# Nanobody design against Arabidopsis thaliana autophagy-related protein 8h

Target sequence: MGIVVKSFKDQFSSDERLKESNNIIAKYPDRIPVIIEKYSNADLPDMEKNKYLVPRDMTVGHFIHMLSKRMQLDPSKALFVFVHNTLPQTASRMDSLYNTFKEEDGFLYMCYSTEKTFG

Starting nanobody, numbered sequentially rather than by an antibody scheme: EVQLVESGGGVVQPGGSLRLSCAASGFTISDGSMYWYRQAAGIERELIAYILIRGIIRYVDSVKGRFTISRDNSENTMYLQMNSLRAEDTGLYYCARSQPEIVPFDEPNGASFHWGQGTLVTVSS

Modelled complex:
Amino acid sequence: MGIVVKSFKDQFSSDERLKESNNIIAKYPDRIPVIIEKYSNADLPDMEKNKYLVPRDMTVGHFIHMLSKRMQLDPSKALFVFVHNTLPQTASRMDSLYNTFKEEDGFLYMCYSTEKTFG
Amino acid sequence: EVQLVESGGGVVQPGGSLRLSCAASGFTISDGSMYWYRQAAGIERELIAYILIRGIIRYVDSVKGRFTISRDNSENTMYLQMNSLRAEDTGLYYCARSQPEIVPFDEPNGASFHWGQGTLVTVSS
Repeated sequence: MGIVVKSFKDQFSSDERLKESNNIIAKYPDRIPVIIEKYSNADLPDMEKNKYLVPRDMTVGHFIHMLSKRMQLDPSKALFVFVHNTLPQTASRMDSLYNTFKEEDGFLYMCYSTEKTFG
Repeated sequence: EVQLVESGGGVVQPGGSLRLSCAASGFTISDGSMYWYRQAAGIERELIAYILIRGIIRYVDSVKGRFTISRDNSENTMYLQMNSLRAEDTGLYYCARSQPEIVPFDEPNGASFHWGQGTLVTVSS
């Protein structure tokens, strides 16, 4: 068990987060800023980083695959990602999720888990 | 091995035109998002135009209406047609390829891009 890590929102004010998202979108317009955090104590590795630039055209399925690679997960391990307590379709594009679910600070917040159900 | 080679830079008078080329090898140019950046002396690189895999094209306001990006898939080459050039367009012009991978915020520069060597554009009277 590693050191307990504060969530992104607990570490930074909303003004700081908005400034950061605006700057990053201006630099990399083909990408979206995503915060990905582990759901509770899911039996999965902690990721060292939780802020990512994600291609707008990437599907959710491809995004999950990239996360699995970064966590060095066995291919047999299930990995699910959620946005606003919802399991998005794997064929959805990340820019569609961003436009629907981005928060006022300009970030898309997602979490990962071993289970299909949130909660 | 992925390589990008820019060419077509040179010295031109204000109001003039240049066409830059970005010849690609090691990948098919339509398989990735492609970018044009420029860098004036002492300033960080700035994005000026891009074309997505699906063919969506965008320009920053400072070049919109003057610059046109295009691709020739048979030559595996991207172009930047620059018209009505101004002194402030002077700089080193780079093409870049964006890769379909996620990148942490603290590693964004070279980790998700392949870059060319740049071609110099000088606009002076």

All structures and outcomes here are computed predictions, not laboratory measurements.

## Mutant 1

The p.Arg54Tyr + p.Phe105Trp + p.Asn109Leu change is predicted to be neutral for binding, so the starting design remains the current lead. In the binder's CDR3, Trp105 fills the same pocket as phenylalanine, adding contact with target Ile35 and a hydrogen bond to Glu20. Leu109 trades a hydrogen bond to target Tyr28 for packing against Tyr28 and Arg31, while Tyr54 in CDR2 gives up a salt bridge to target Asp57. Gains and losses may cancel.

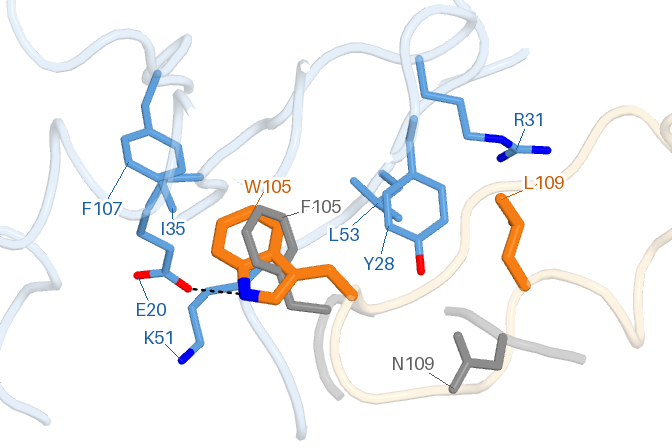
Binder p.Phe105Trp + p.Asn109Leu near target Glu20, Tyr28 and Ile35, with old side chains gray, new ones orange and target residues blue. In every panel, a dashed line is a polar contact in that particular model; only those that persist from model to model count as bonds in the text.

## Mutant 2

With p.Pro100Gly + p.Asn109Asp, the binder is expected to bind less avidly, and the mutant is dropped. Binder Pro100 only grazes the target, and Asn109 hydrogen-bonds to target Tyr28. The mutant has no reliable pose to compare, though glycine may make CDR3 too flexible.

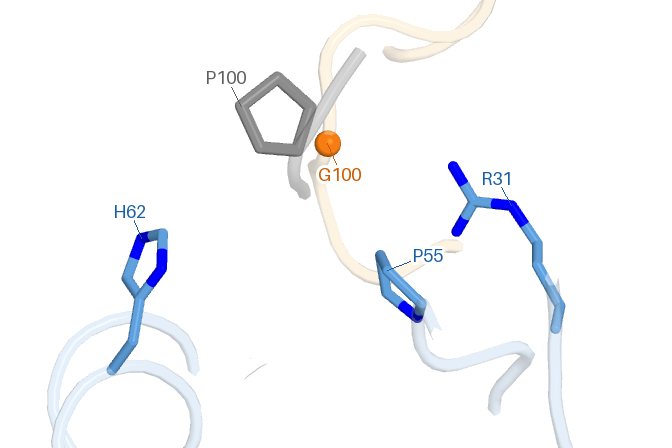
Binder p.Pro100Gly with target Arg31, Pro55 and His62.

## Mutant 3

In the predictions, p.Ile53Ser + p.Pro108Ala + p.Ser112Leu appears to boost binding greatly, making this the current lead. Binder Ile53 has no stable contact, whereas Ser53 hydrogen-bonds to target Asp57 through both backbone and side chain, and neighbouring Arg54 adds another backbone bond. Binder Leu112 packs against target Tyr28 and Arg31, where serine only brushes Arg31, and Ala108 keeps proline's contact with Tyr28. A hydroxyl suits a carboxylate and leucine suits an aromatic ring, but no replacement can be credited alone.

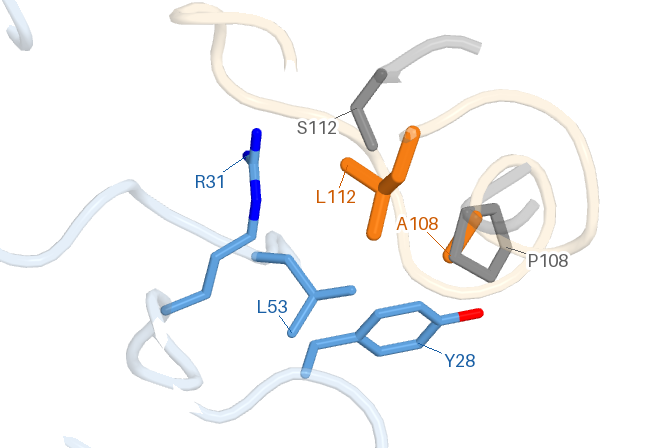
Binder p.Pro108Ala + p.Ser112Leu with target Tyr28, Arg31 and Leu53.

## Mutant 4

Placing p.Arg54Ile + p.Asn109Leu + p.Leu112Phe on the binder sends predicted binding far below the current lead, which stays. Ile54 cannot form arginine's salt bridges to target Asp57 and Asp95, and both CDR2 backbone bonds to Asp57 disappear. Phe112 loses leucine's packing against target Tyr28 and Arg31. Binder Leu109 now reaches that pair, apparently without making up for the losses.

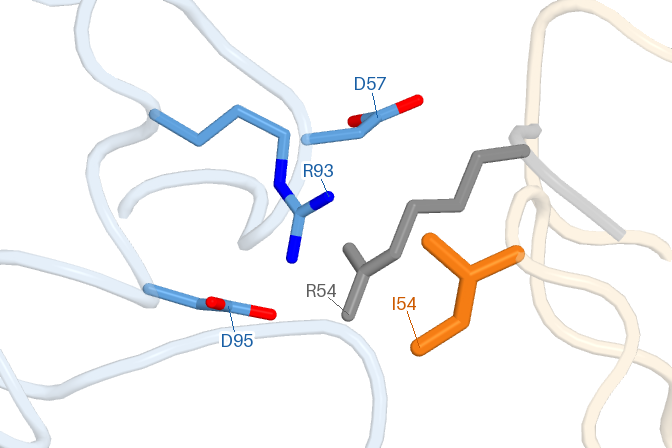
Binder p.Arg54Ile with target Asp57, Arg93 and Asp95.

## Mutant 5

The p.Ile102Phe + p.Ala108Met + p.Asn109Phe mutant's computed affinity sinks far below the current lead's, and it is discarded. Phe102 contacts the same largely hydrophobic target pocket as isoleucine, Met108 extends to target Ile24 and Leu53, and Phe109 rests on target Tyr28. However, binder Pro104, Phe105 and Glu107 lose contacts with target Arg70, Phe107 and Lys49, respectively. The combined bulk may unseat the loop.

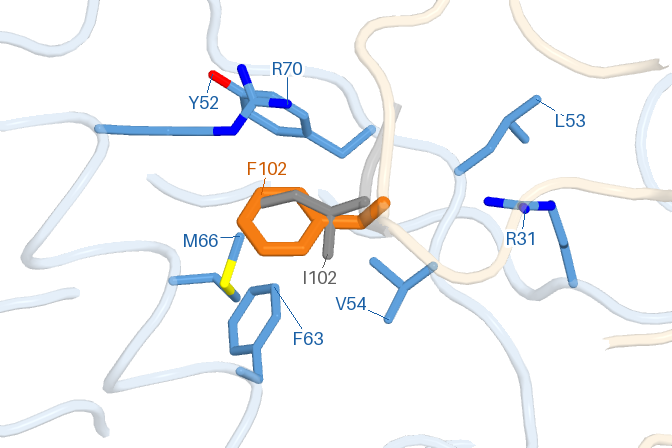
Binder p.Ile102Phe with target Tyr52, Val54, Phe63 and Met66.

## Mutant 6

Relative to the current lead, p.Ser98Lys + p.Ala108Phe is predicted to be very detrimental to binding, and is not kept. Binder Ser98 hydrogen-bonds to target Asp30 and Arg31, and Ala108 lies against target Tyr28. Larger side chains may not fit here, but the mutant yields no dependable pose to confirm this.

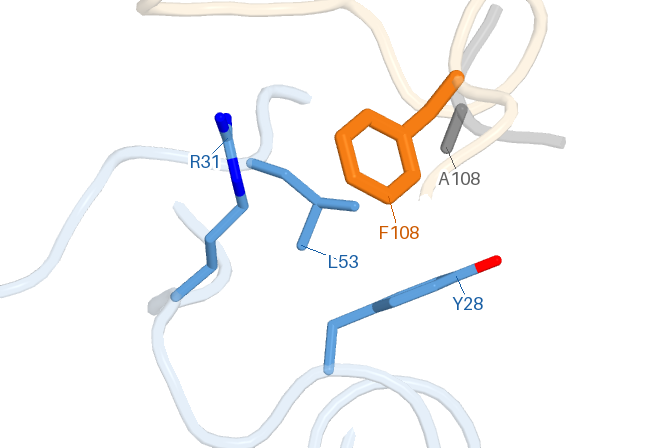
Binder p.Ala108Phe with target Tyr28, Arg31 and Leu53.

## Mutant 7

The p.Arg58Lys + p.Gln99Thr change helps predicted binding and joins the current lead. Neither side chain at binder position 58 steadily touches the target, and Thr99 keeps glutamine's backbone hydrogen bond to target Arg31. The contacts do not explain the gain.

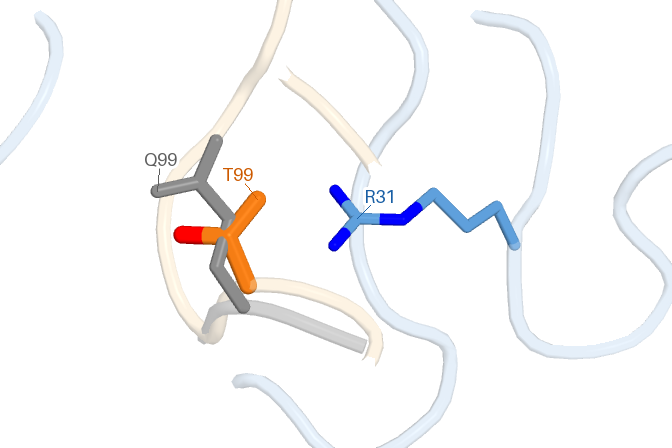
Binder p.Gln99Thr with target Arg31.

## Mutant 8

With p.Phe113Arg, the binder is expected to bind more avidly, and this becomes the current lead. Phenylalanine lies against target Tyr28, while arginine has no lasting contact. Elsewhere, binder Ser33 gains a hydrogen bond to target Asp30, and binder Tyr50 packs against that aspartate. Binder Ser53 trades its side-chain bond to target Asp57 for packing, and Leu112 loses target Arg31. The benefit is presumably indirect, perhaps from a small shift in how the loops sit.

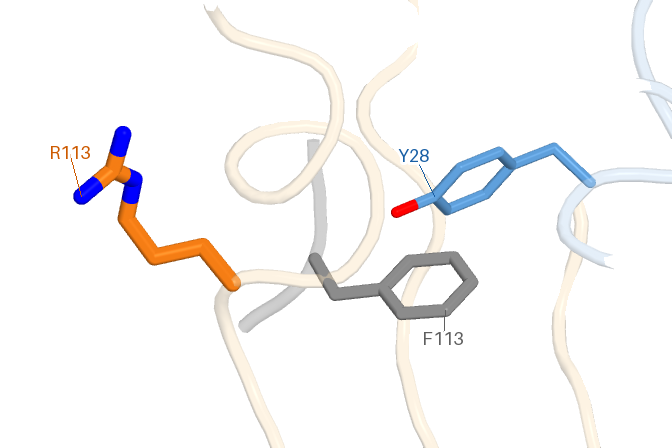
Binder p.Phe113Arg with target Tyr28.

## Mutant 9

As modelled, p.Ser98Tyr + p.Leu112Trp appears to compromise binding severely, so the current lead stands. Tyr98 exchanges serine's hydrogen bonds to target Asp30 and Arg31 for packing against Tyr28 and Arg31, and Trp112 loses leucine's hold on target Tyr28. Binder Tyr35 and Leu47 also lose contact with target Pro29. The two large rings may prevent a close fit around this target loop.

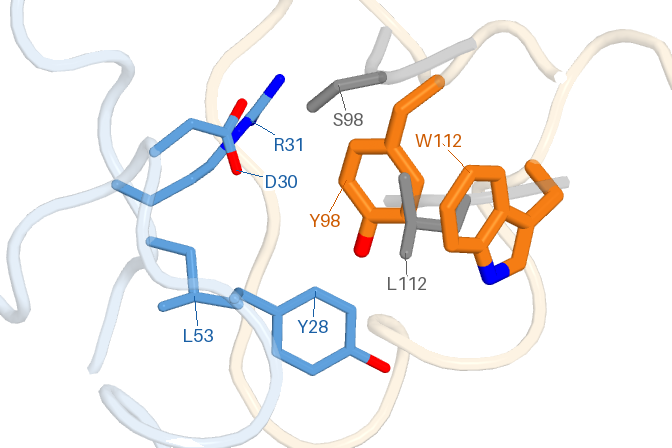
Binder p.Ser98Tyr + p.Leu112Trp with target Tyr28, Asp30 and Arg31.

## Mutant 10

With p.Tyr35Lys + p.Glu101Trp on the binder, predicted binding is sharply down against the current lead, which is retained. In CDR1, Lys35 loses tyrosine's packing against target Pro29 and Asp30 and its hydrogen bonds to Asp30. Binder Glu101 contacts target Arg31 and Met66, but the pose changes and Trp101 occupies the pocket that normally holds binder Phe105. A lost anchor and a competing aromatic group could both contribute.

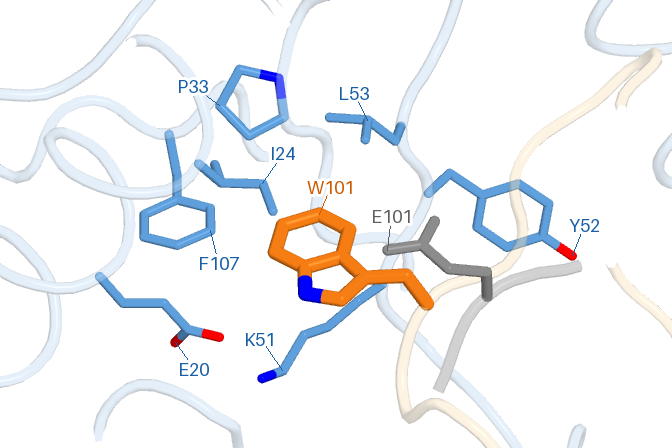
Binder p.Glu101Trp with target Ile24, Pro33 and Phe107, the old binder overlaid on the new pose.

## Mutant 11

The p.Ser33Ala + p.Arg54Ser mutant's predicted affinity stays about level with the current lead's, and it is not adopted. Ala33 still touches target Asp30 but cannot make serine's hydrogen bond. Ser54 keeps the backbone bond to target Asp57 while losing both salt bridges. It also removes a positive charge beside target Arg93, which may offset that loss.

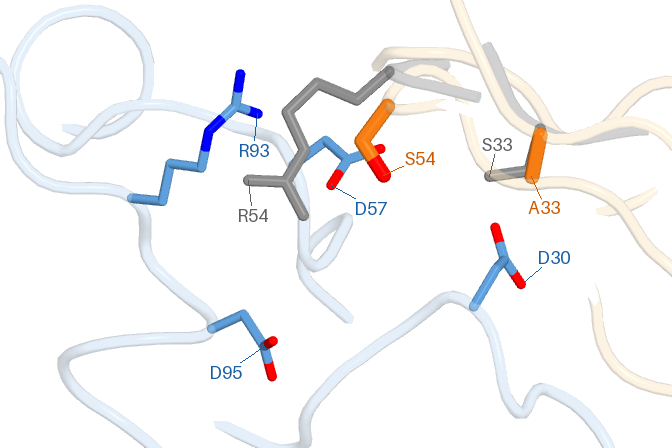
Binder p.Ser33Ala + p.Arg54Ser with target Asp30, Asp57, Arg93 and Asp95.

## Mutant 12

Relative to the current lead, p.Leu52Phe + p.Glu107Asp + p.Asn109Glu is predicted to be slightly detrimental to binding, and is set aside. Phe52 keeps leucine's contact with target Asp30 but swaps Asp57 for Arg56. Binder Asp107 loses the salt bridge to target Lys49, plausibly because it is shorter than glutamate, and this may contribute to the dip. Glu109, like asparagine, only skims target Tyr28.

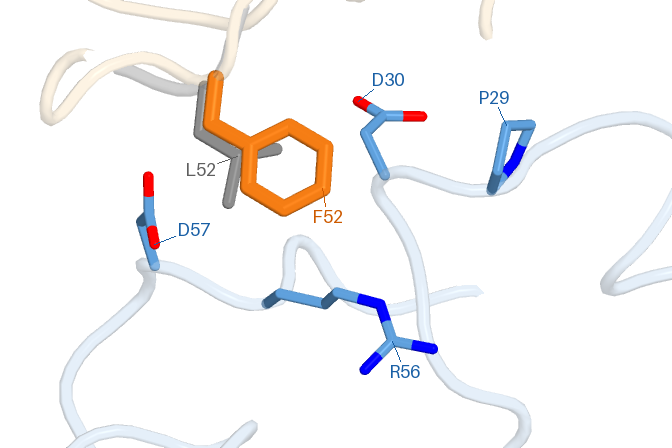
Binder p.Leu52Phe with target Pro29, Asp30, Arg56 and Asp57.

## Mutant 13

The p.Ser33Ala + p.Arg54Gly change is neutral for computed binding, leaving the current lead in place. Ala33 again loses the hydrogen bond to target Asp30. Gly54 forfeits arginine's salt bridges yet keeps the backbone bond to target Asp57, suggesting that this side chain is dispensable.

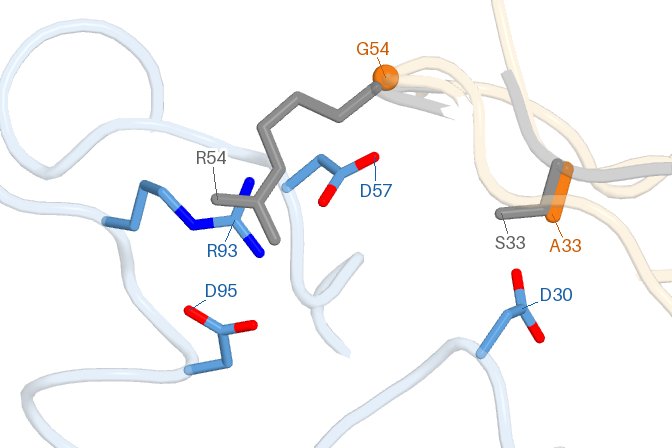
Binder p.Ser33Ala + p.Arg54Gly with target Asp30, Asp57, Arg93 and Asp95.

## Mutant 14

In the predictions, p.Pro100Ile appears to be neutral, and it is not carried forward. Proline only brushes target Pro55 and Met58, and isoleucine adds equally faint contacts with Arg31 and His62. The proline ring seems unnecessary, so the decline in mutant 2 may stem from glycine specifically or from binder Asp109.

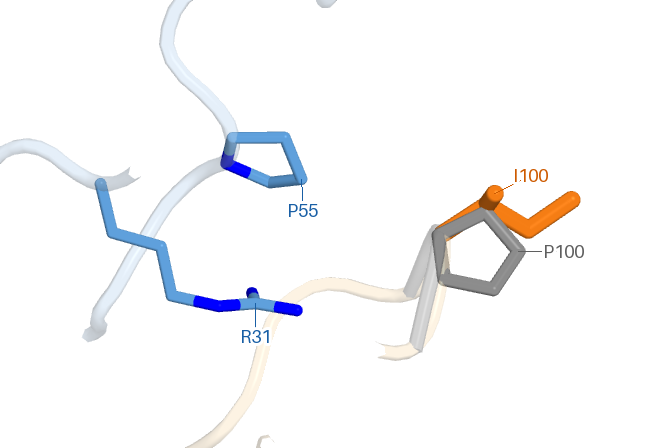
Binder p.Pro100Ile with target Arg31 and Pro55.

## Mutant 15

Placing p.Ile102Trp on the binder takes predicted binding far below the current lead, and the mutant is dropped. Isoleucine nestles among target Tyr52, Val54, Met58, Phe63, Met66 and Arg70. With tryptophan, the binder cannot be placed reliably, possibly because the indole is too large for this pocket.

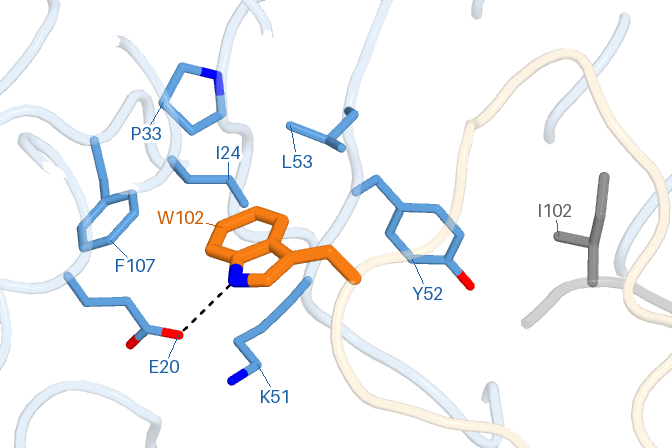
Binder p.Ile102Trp with target Ile24, Pro33 and Phe107, the old binder overlaid on the new pose.

## Final design and what the target wants

The best design carries p.Ile53Ser + p.Arg58Lys + p.Gln99Thr + p.Pro108Ala + p.Ser112Leu + p.Phe113Arg. It is predicted to bind far better than the starting nanobody, through a confidently modelled interface.

Final sequence: EVQLVESGGGVVQPGGSLRLSCAASGFTISDGSMYWYRQAAGIERELIAYILSRGIIKYVDSVKGRFTISRDNSENTMYLQMNSLRAEDTGLYYCARSTPEIVPFDEANGALRHWGQGTLVTVSS

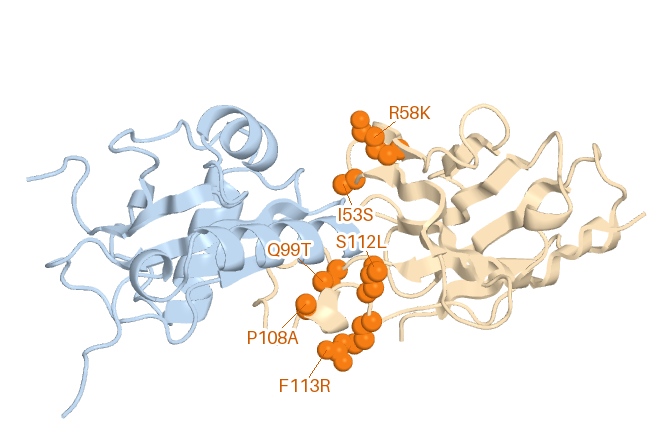
The final complex, with the target pale blue, the binder pale orange and side chains that differ from the start as orange spheres.

The predictions favor a CDR3 that pairs its backbone with target Lys51 and Leu53 and fills two pockets. Binder Ile102 supplies a compact aliphatic group beside target Val54, Phe63 and Met66. Binder Phe105 supplies an aromatic ring among target Ile24, Pro33 and Phe107, where tryptophan also seems to fit. The binder's acidic Asp106 and Glu107 meet target Lys49.

Around the target stretch from Tyr28 to Arg31, the favored binder has hydrogen-bonding Tyr35 and Ser98, a small Ala108 and a medium-sized hydrophobic Leu112, with arginine preferred to phenylalanine at 113. At target Asp57, it uses a small Ser53 and backbone bonds from positions 53 and 54. Binder positions 33, 54 and 100 tolerate some variation.

The predictions disfavor tryptophan at binder position 102. They also warn against bulky residues at 98 and 108, aromatics at 101 and 112, and losing Tyr35, though these replacements are seen only in combination with others.